Interviewer: What surface of the target does this binder cover?

Designer: A mostly helical patch, with adjoining loops, on a DUF3168 domain-containing protein from Gammaproteobacteria. The binder is an antibody Fv. Every structure and binding outcome here is a computed prediction, not a laboratory measurement.

Interviewer: The target sequence is: MIENSIRKKALASQALMALIGDNFHLTENHNSKDNYIFLTVIDDETPIEIHLENNQSEAFVQFDCYSKLPANAKAIAKQIEVTFNKKGFTDTHVNVQLALKQRRIPDFDTDSKLYRESYEYIFYYHNINNEV

The starting heavy and light chains are: VH: QVQLVQSGAEVKKPGSSVKVSCKASGGTYGLSLTSWVRQAPGQGLEYLGYIIPEYVFANYNEKFKGRVTITADKSTSTAYMELSSLRSEDTAVYYCARENLDEESPEGGELVWGQGTMVTVSS VL: DVVMTQSPLSLPVTLGQPASISCRSSQSLDPDVPNPTLNWFQQRPGQSPRRLIYKVSNRDSGVPDRFSGSGSGTDFTLKISRVEAEDVGVYYCMQSKNGQWTFGQGTKLEIK

The two are predicted to dock like this:
Amino acid sequence: MIENSIRKKALASQALMALIGDNFHLTENHNSKDNYIFLTVIDDETPIEIHLENNQSEAFVQFDCYSKLPANAKAIAKQIEVTFNKKGFTDTHVNVQLALKQRRIPDFDTDSKLYRESYEYIFYYHNINNEV
Amino acid sequence: QVQLVQSGAEVKKPGSSVKVSCKASGGTYGLSLTSWVRQAPGQGLEYLGYIIPEYVFANYNEKFKGRVTITADKSTSTAYMELSSLRSEDTAVYYCARENLDEESPEGGELVWGQGTMVTVSS
Amino acid sequence: DVVMTQSPLSLPVTLGQPASISCRSSQSLDPDVPNPTLNWFQQRPGQSPRRLIYKVSNRDSGVPDRFSGSGSGTDFTLKISRVEAEDVGVYYCMQSKNGQWTFGQGTKLEIK
């Protein structure tokens, strides 16, 4: 799953670890803490290529960066940008050729004292094939 | 090349506080992390905490939470560690160390250390 | 509370021979955080500490390639393939979990 590779890559950043620790969540069963990120996969598609086997995919993901302080939520979002924007990476499961920051998602959270900074990214990637 | 210069040795009485400074010079002051470590005479290393001055974000070793405060002044490129309610077992050399958090340095940059500040707590 | 235990605490080595230092954590390091929390430090007599290895196996800038780190889970090792006179000092492992950093007790390396 591309989201697991995104999480692992993000948590390899010393700057991000200093801000959030391991509080990078992929499920909504988590309640408020100091600093954390919630990642949502909005859309994950593989464009159809005629006659050629092509596992090239495009994932649209949203990073929701939370903190009790607005400056810290912005700092977390900035470190996501430093880690991913206009960059690629490879692990045992995926090759990400490029990730691009797309747009800021407006904040509509009304029942929390946490500040949120949210951004949508597109990840251009393919799955690494482990065939024998 | 970044260099770290710490404040001079101090002799303190039990129950007082000490504030050690760590001034960075000779480099860029981008996103960085300044850590504080101490070493009692004849003992091992002990981590106190760190600060990211750009974000004014500090985190502490839980053993020292409530007694240690780590701050920074970006205008002077200086980090500070203050330890309160001093006891004789706080006698140690206190070190600062700084690393660049810029991910564009994939080699893993060198951690730069200050020279150490001896703090002696005695009656 | 994570406890880091080093072995041996004293390591006399013949010049030119290999050396190996073990570090064991009381808790498994988070497998979701790739090699981010286990570091090795060297402190020569009368000097400030120096980081040798970060994230289990990565040598810091300027560290000779005779130093290598390895390990996973709870067990980690620093190796020196060929000990030189300048390697005398105390070696510490250190781990971090959620900003809580813990050093091992140190291993004093001496030349026989």

How do they meet the target?

Designer: Numbering runs sequentially along each chain, without an antibody scheme. In CDR-H2, heavy Y50 rests on target A18 and hydrogen-bonds to its backbone. Heavy Y55 and F57 lie against target L19, with Y55 also touching target A75 and hydrogen-bonding to Q79. In CDR-H3, heavy L101 covers target Q14 and A15, and heavy E103 meets target V82. Light D32 forms a salt bridge with target R7, light V33 touches target L11, and light K55 hydrogen-bonds to the backbone of target A12.

Each mutant is built on and compared with the baseline, the best design so far.

Interviewer: Up, down or flat: how does heavy I52→Y affect binding?

Designer: Far down, in the prediction. This CDR-H2 isoleucine only grazes target A18, and with tyrosine the antibody cannot be placed reliably. The larger ring may crowd the neighbouring contacts, but that is an inference. The starting design remains the baseline.

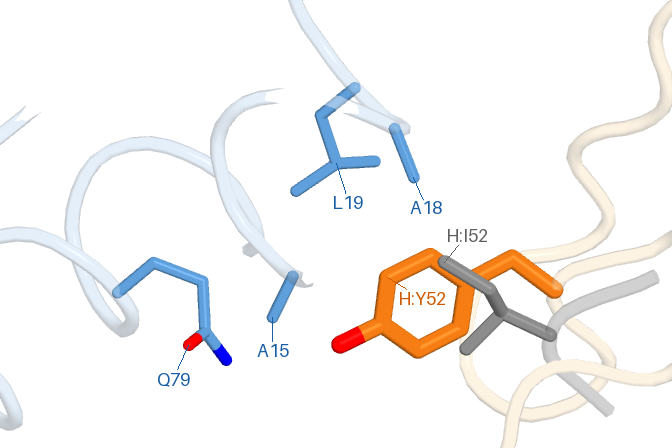
Heavy I52→Y, with the old side chain in gray, the new one in orange, and target A15, A18, L19 and Q79 in blue. Throughout, dashed lines are the polar contacts of just the one model drawn; only those that persist from model to model count as bonds in the text.

Interviewer: Evaluate the effect of light D32→S with light P34→A on affinity.

Designer: Predicted affinity decreases. Both sit in CDR-L1, where D32 pairs with target R7 and P34 brushes target A12. Serine cannot supply the charge for that salt bridge, and alanine may loosen the loop. The mutant has no dependable pose, so either could be responsible. Neither is kept.

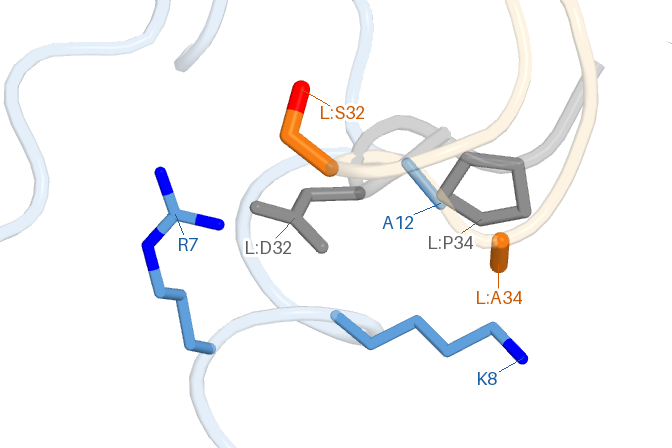
Light D32→S and P34→A beside target R7, K8 and A12.

Interviewer: Assume heavy G108→Y is introduced. Is binding predicted to drop?

Designer: No, it's predicted to rise greatly. The CDR-H3 glycine has no lasting contact, whereas tyrosine just reaches target A12 and Q14. Elsewhere, heavy Y55 gains contact with target K78, and heavy E104 forms a salt bridge with target K87. The ring's own contact is so faint that it may help partly by settling the loop. This becomes the baseline.

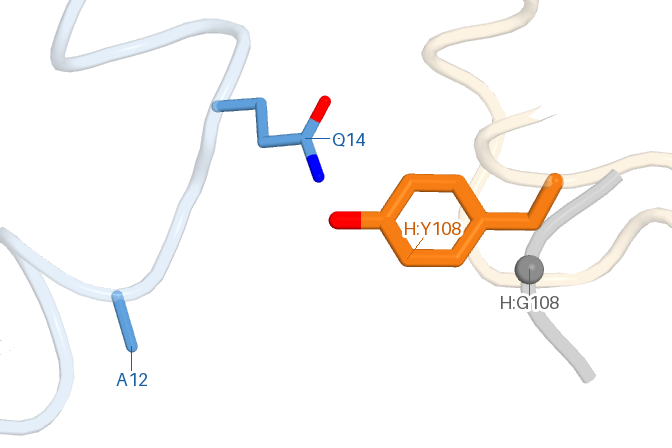
Heavy G108→Y beside target A12 and Q14.

Interviewer: Good or bad for binding: heavy Y108→S?

Designer: Very bad, as modelled. Serine loses the tyrosine's touch on target A12 and Q14. Heavy Y50 also stops packing against target A18, and heavy Y55 against target K78, although light D30 gains a salt bridge to target R7. A hydroxyl on a short side chain apparently cannot replace the ring, so tyrosine stays.

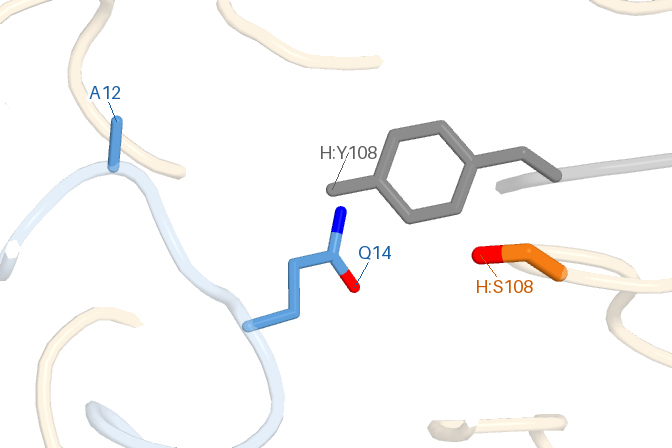
Heavy Y108→S with target A12 and Q14.

Interviewer: Is heavy V56→I with heavy Y108→F favourable?

Designer: It's predicted to be neutral. In CDR-H2, valine's faint contact with target N72 disappears with isoleucine, and phenylalanine at heavy 108 holds no steady contact either. That suggests the tyrosine hydroxyl is dispensable in this setting, though the two changes could offset each other. The baseline stands.

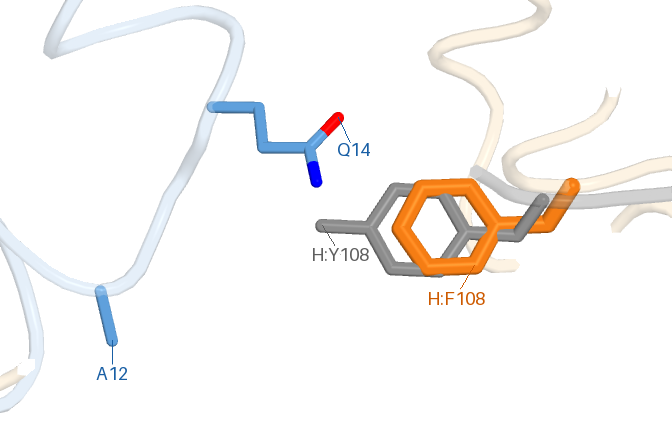
Heavy Y108→F near target A12 and Q14.

Interviewer: What do heavy G30→S and heavy F57→I do to the strength of the complex?

Designer: They are predicted to weaken it severely. Heavy G30, in CDR-H1, has no regular contact, while heavy F57 lies against target L19 and N72 in this baseline. The mutant's placement is uncertain. Losing the flat ring is a plausible cause, but this pair doesn't isolate it. Both changes are dropped.

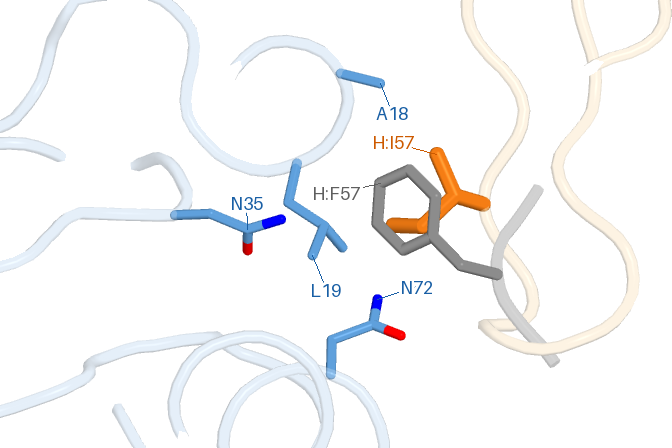
Heavy F57→I with target A18, L19, N35 and N72.

Interviewer: Up, down or flat for heavy F57→I with heavy E99→L?

Designer: Computed binding goes far down. Isoleucine still meets target L19 and N72, and leucine in CDR-H3 skims target Q14 as glutamate does. The losses lie elsewhere: heavy Y50 packing with target A18, heavy Y55 with target K78, and the salt bridge from heavy E104 to target K87. Light D30 gains a bridge to target R7 but sits near the like charge of target D22. The baseline is unchanged.

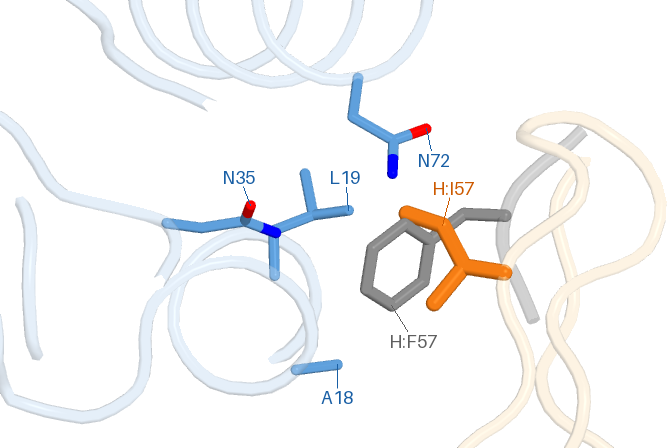
Heavy F57→I beside target L19 and N72, with A18 and N35 also drawn.

Interviewer: How does affinity respond to heavy F57→I with heavy E99→Q?

Designer: Predicted affinity decreases sharply. Glutamine keeps the shape of the glutamate near target Q14 but removes its charge, and the ring over target L19 and N72 is again missing. There is no trustworthy pose to read new contacts from. Suspicion falls on the shared F57→I, although it has had a partner each time. Neither change carries forward.

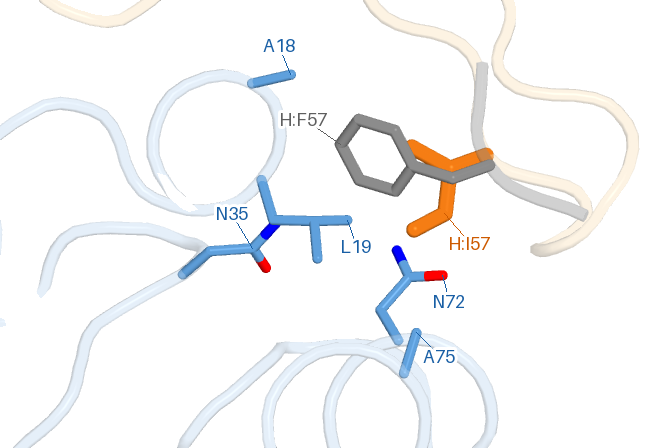
Heavy F57→I among target A18, L19, N35, N72 and A75.

Interviewer: Suppose heavy G30→S and light G99→I go in together. Is binding predicted to drop?

Designer: No, it's predicted to rise. Heavy 30 still has no steady contact. In CDR-L3, light 99 goes from no steady contact to skimming the target from M17 through G21. Light P34 and N35 also settle against target A12, and light K97 forms a salt bridge with target D22. The contacts point toward the light change without proving it responsible. Both enter the baseline.

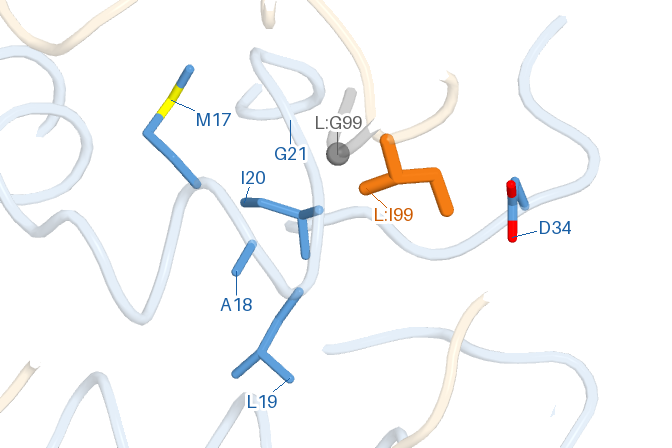
Light G99→I beside target M17 through G21 and D34.

Interviewer: Good or bad: light I99→T?

Designer: Neither, by the prediction. Threonine skims the same target stretch, while heavy E103 gains packing with target S13 and light P34 loses it with target A12. Both side chains branch close to the backbone, so shape may matter more here than greasiness. Isoleucine stays.

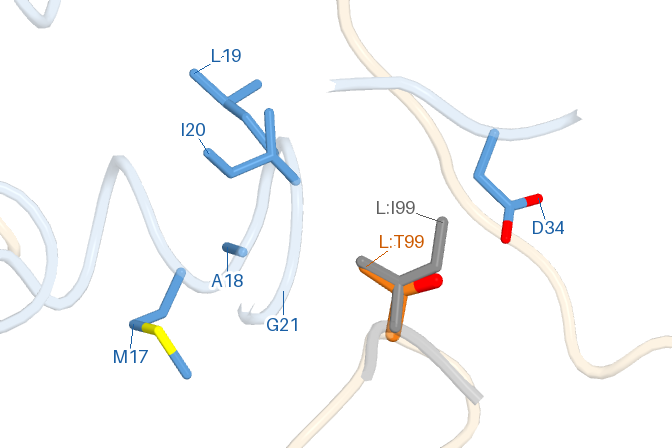
Light I99→T along target M17 through G21.

Interviewer: Would heavy Y55→W with heavy Y108→W be favourable?

Designer: No, it's modelled as strongly unfavourable. Tryptophan at heavy 55 still touches target L19, A75 and Q79, but loses K78 and the hydrogen bond to Q79. In this baseline, heavy Y108 rests on target Q14 and hydrogen-bonds to its backbone, and tryptophan does neither. The antibody shifts, parting heavy E104 from target K87 and light N35 from target A12. Either larger ring might fit poorly, and both tyrosines stay.

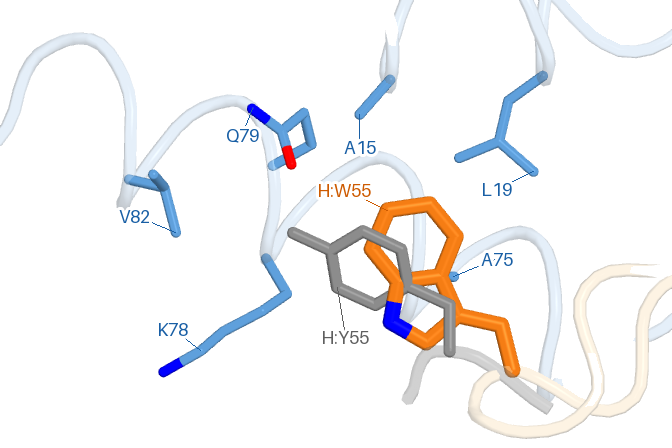
Heavy Y55→W among target A15, L19, A75, K78, Q79 and V82.

Interviewer: What do heavy E99→L and heavy E104→D do to the complex?

Designer: Nothing notable to its predicted strength. Heavy 99 grazes target Q14 either way. Aspartate at heavy 104 loses the salt bridge to target K87, presumably because it is shorter. That bridge therefore looks dispensable, unless the leucine compensates. The baseline holds.

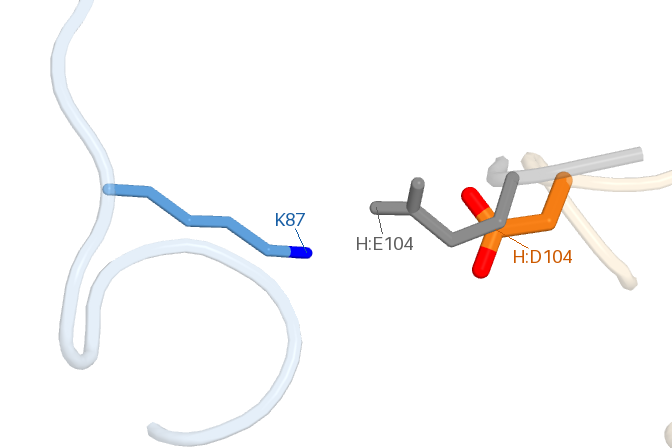
Heavy E104→D with target K87.

Interviewer: Does heavy L101→G send binding up, down or leave it flat?

Designer: Predicted binding goes far down. Leucine covers target Q14 and A15, and glycine has no side chain to do so. Heavy E103 also loses its hydrogen bond to target S13, while heavy I52 picks up target L19. Lost nonpolar packing and a floppier CDR-H3 are both likely costs. Leucine stays.

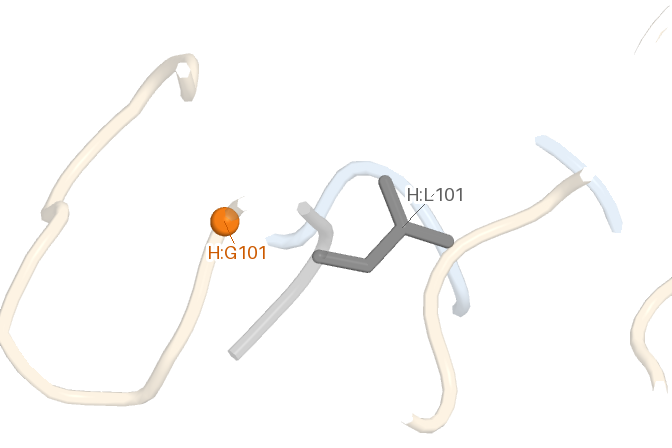
Heavy L101→G, with the old binder laid onto the new pose and no target residue close enough to draw.

Interviewer: Evaluate heavy F57→I by itself.

Designer: Computed affinity decreases. Isoleucine keeps target L19 but loses N72, and the antibody moves. Heavy Y50 loses its packing and hydrogen bond with target A18, and heavy Y55 leaves target K78. Heavy Y55 gains a backbone hydrogen bond to target N72, and heavy E103 reaches target Q79 and V82, evidently without making up the difference. The ring seems to help position CDR-H2, and it stays. The paired mutants fall further, but they also start from a different baseline.

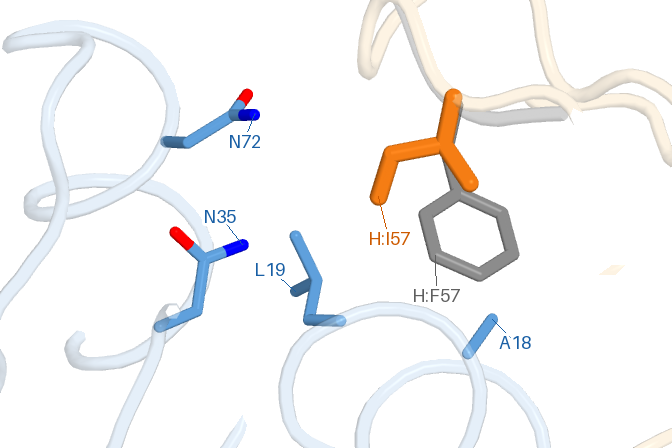
Heavy F57→I near target A18, L19, N35 and N72, with the old binder laid onto the new pose.

Interviewer: Assume heavy Y108→T and light K97→Y. Is binding predicted to drop?

Designer: Yes, it's predicted to drop steeply. Threonine only brushes target Q14 and lacks the backbone hydrogen bond. In CDR-L3, light K97 holds target D22 through a salt bridge and a backbone-to-backbone hydrogen bond. Tyrosine touches and hydrogen-bonds to D22 but has no charge to offer. The pose moves, bringing heavy I52 onto target A18 and L19 and light N98 onto target G21, while heavy-chain contacts with target K78, N72 and S13 are lost. The blame can't be divided, and neither change is kept.

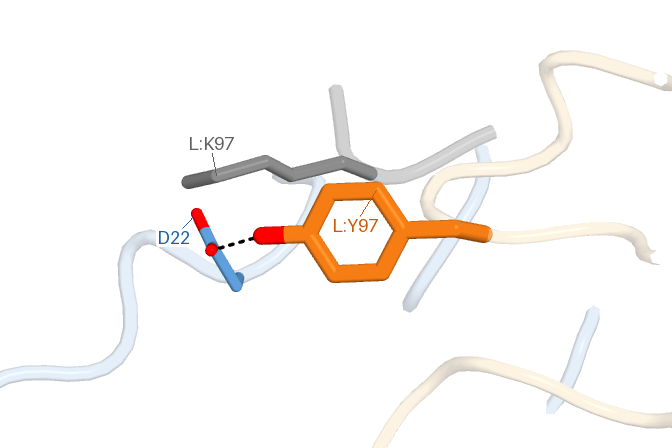
Light K97→Y beside target D22.

Interviewer: Good or bad for binding: heavy Y55→N?

Designer: Very bad, according to the prediction. Tyrosine spans target L19, A75, K78 and Q79, hydrogen-bonding to the last. Asparagine retains only A75 and adds a backbone hydrogen bond to target N72. Heavy I52 gains target L19, but light N35 leaves target A12 and light K97 loses its bridge to target D22. A small polar side chain seems unable to cover this broad patch, so tyrosine stays.

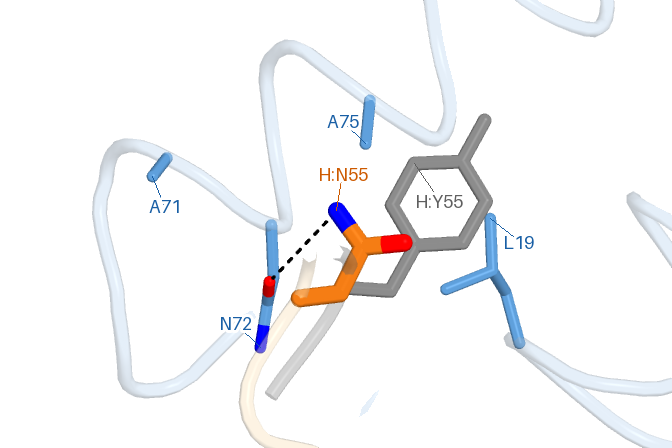
Heavy Y55→N near target L19, A71, N72 and A75, with the old binder laid onto the new pose.

Interviewer: Is heavy S32→Y with heavy E103→D favourable?

Designer: Yes, it's predicted to be favourable. Heavy 32, in CDR-H1, has no steady contact before or after, and aspartate at heavy 103 gives up the hydrogen bond to target S13. Heavy I52 gains packing with target L19, while light N35 loses it with target A12. These contacts don't explain the improvement. Both changes join the baseline.

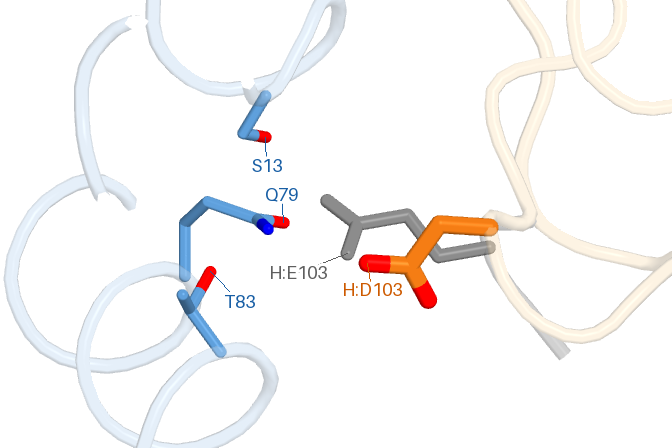
Heavy E103→D with target S13, Q79 and T83.

Interviewer: Which design ranks best overall?

Designer: That last mutant, predicted to bind far better than the start, with a confidently modelled interface. It carries heavy G30→S, S32→Y, E103→D and G108→Y, plus light G99→I.

Its sequences are: VH: QVQLVQSGAEVKKPGSSVKVSCKASGGTYSLYLTSWVRQAPGQGLEYLGYIIPEYVFANYNEKFKGRVTITADKSTSTAYMELSSLRSEDTAVYYCARENLDDESPEYGELVWGQGTMVTVSS VL: DVVMTQSPLSLPVTLGQPASISCRSSQSLDPDVPNPTLNWFQQRPGQSPRRLIYKVSNRDSGVPDRFSGSGSGTDFTLKISRVEAEDVGVYYCMQSKNIQWTFGQGTKLEIK

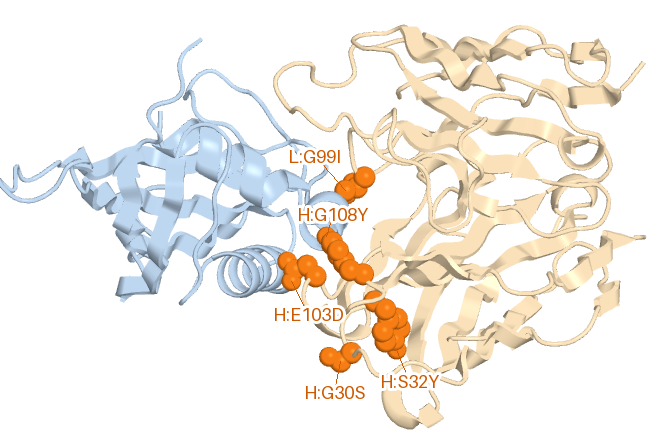
The whole final complex, with the target in pale blue, the binder in pale orange, and side chains that differ from the start as orange spheres.

Interviewer: What does this target want from a binder?

Designer: The predictions favour aromatic and nonpolar cover over its helices. That means tyrosine at heavy 55 across target L19, A75, K78 and Q79, phenylalanine at heavy 57 on target L19 and N72, and leucine at heavy 101 on target Q14 and A15. At heavy 108 they favour tyrosine against target Q14, with phenylalanine a possible substitute. Heavy I52 adds packing on target L19.

Around that core, the best model has heavy Y50 and light K55 hydrogen-bonding to the target backbone at A18 and A12, and light K97 pairing with target D22, though no mutant isolates their worth. Light 99 accepts isoleucine or threonine beside target I20, and the salt bridge to target K87 appears optional.

The predictions argue against tyrosine at heavy 52, asparagine at heavy 55, isoleucine at heavy 57, glycine at heavy 101 and serine at heavy 108. They also disfavour putting tryptophan at both heavy 55 and 108, or trimming light D32 and P34 together.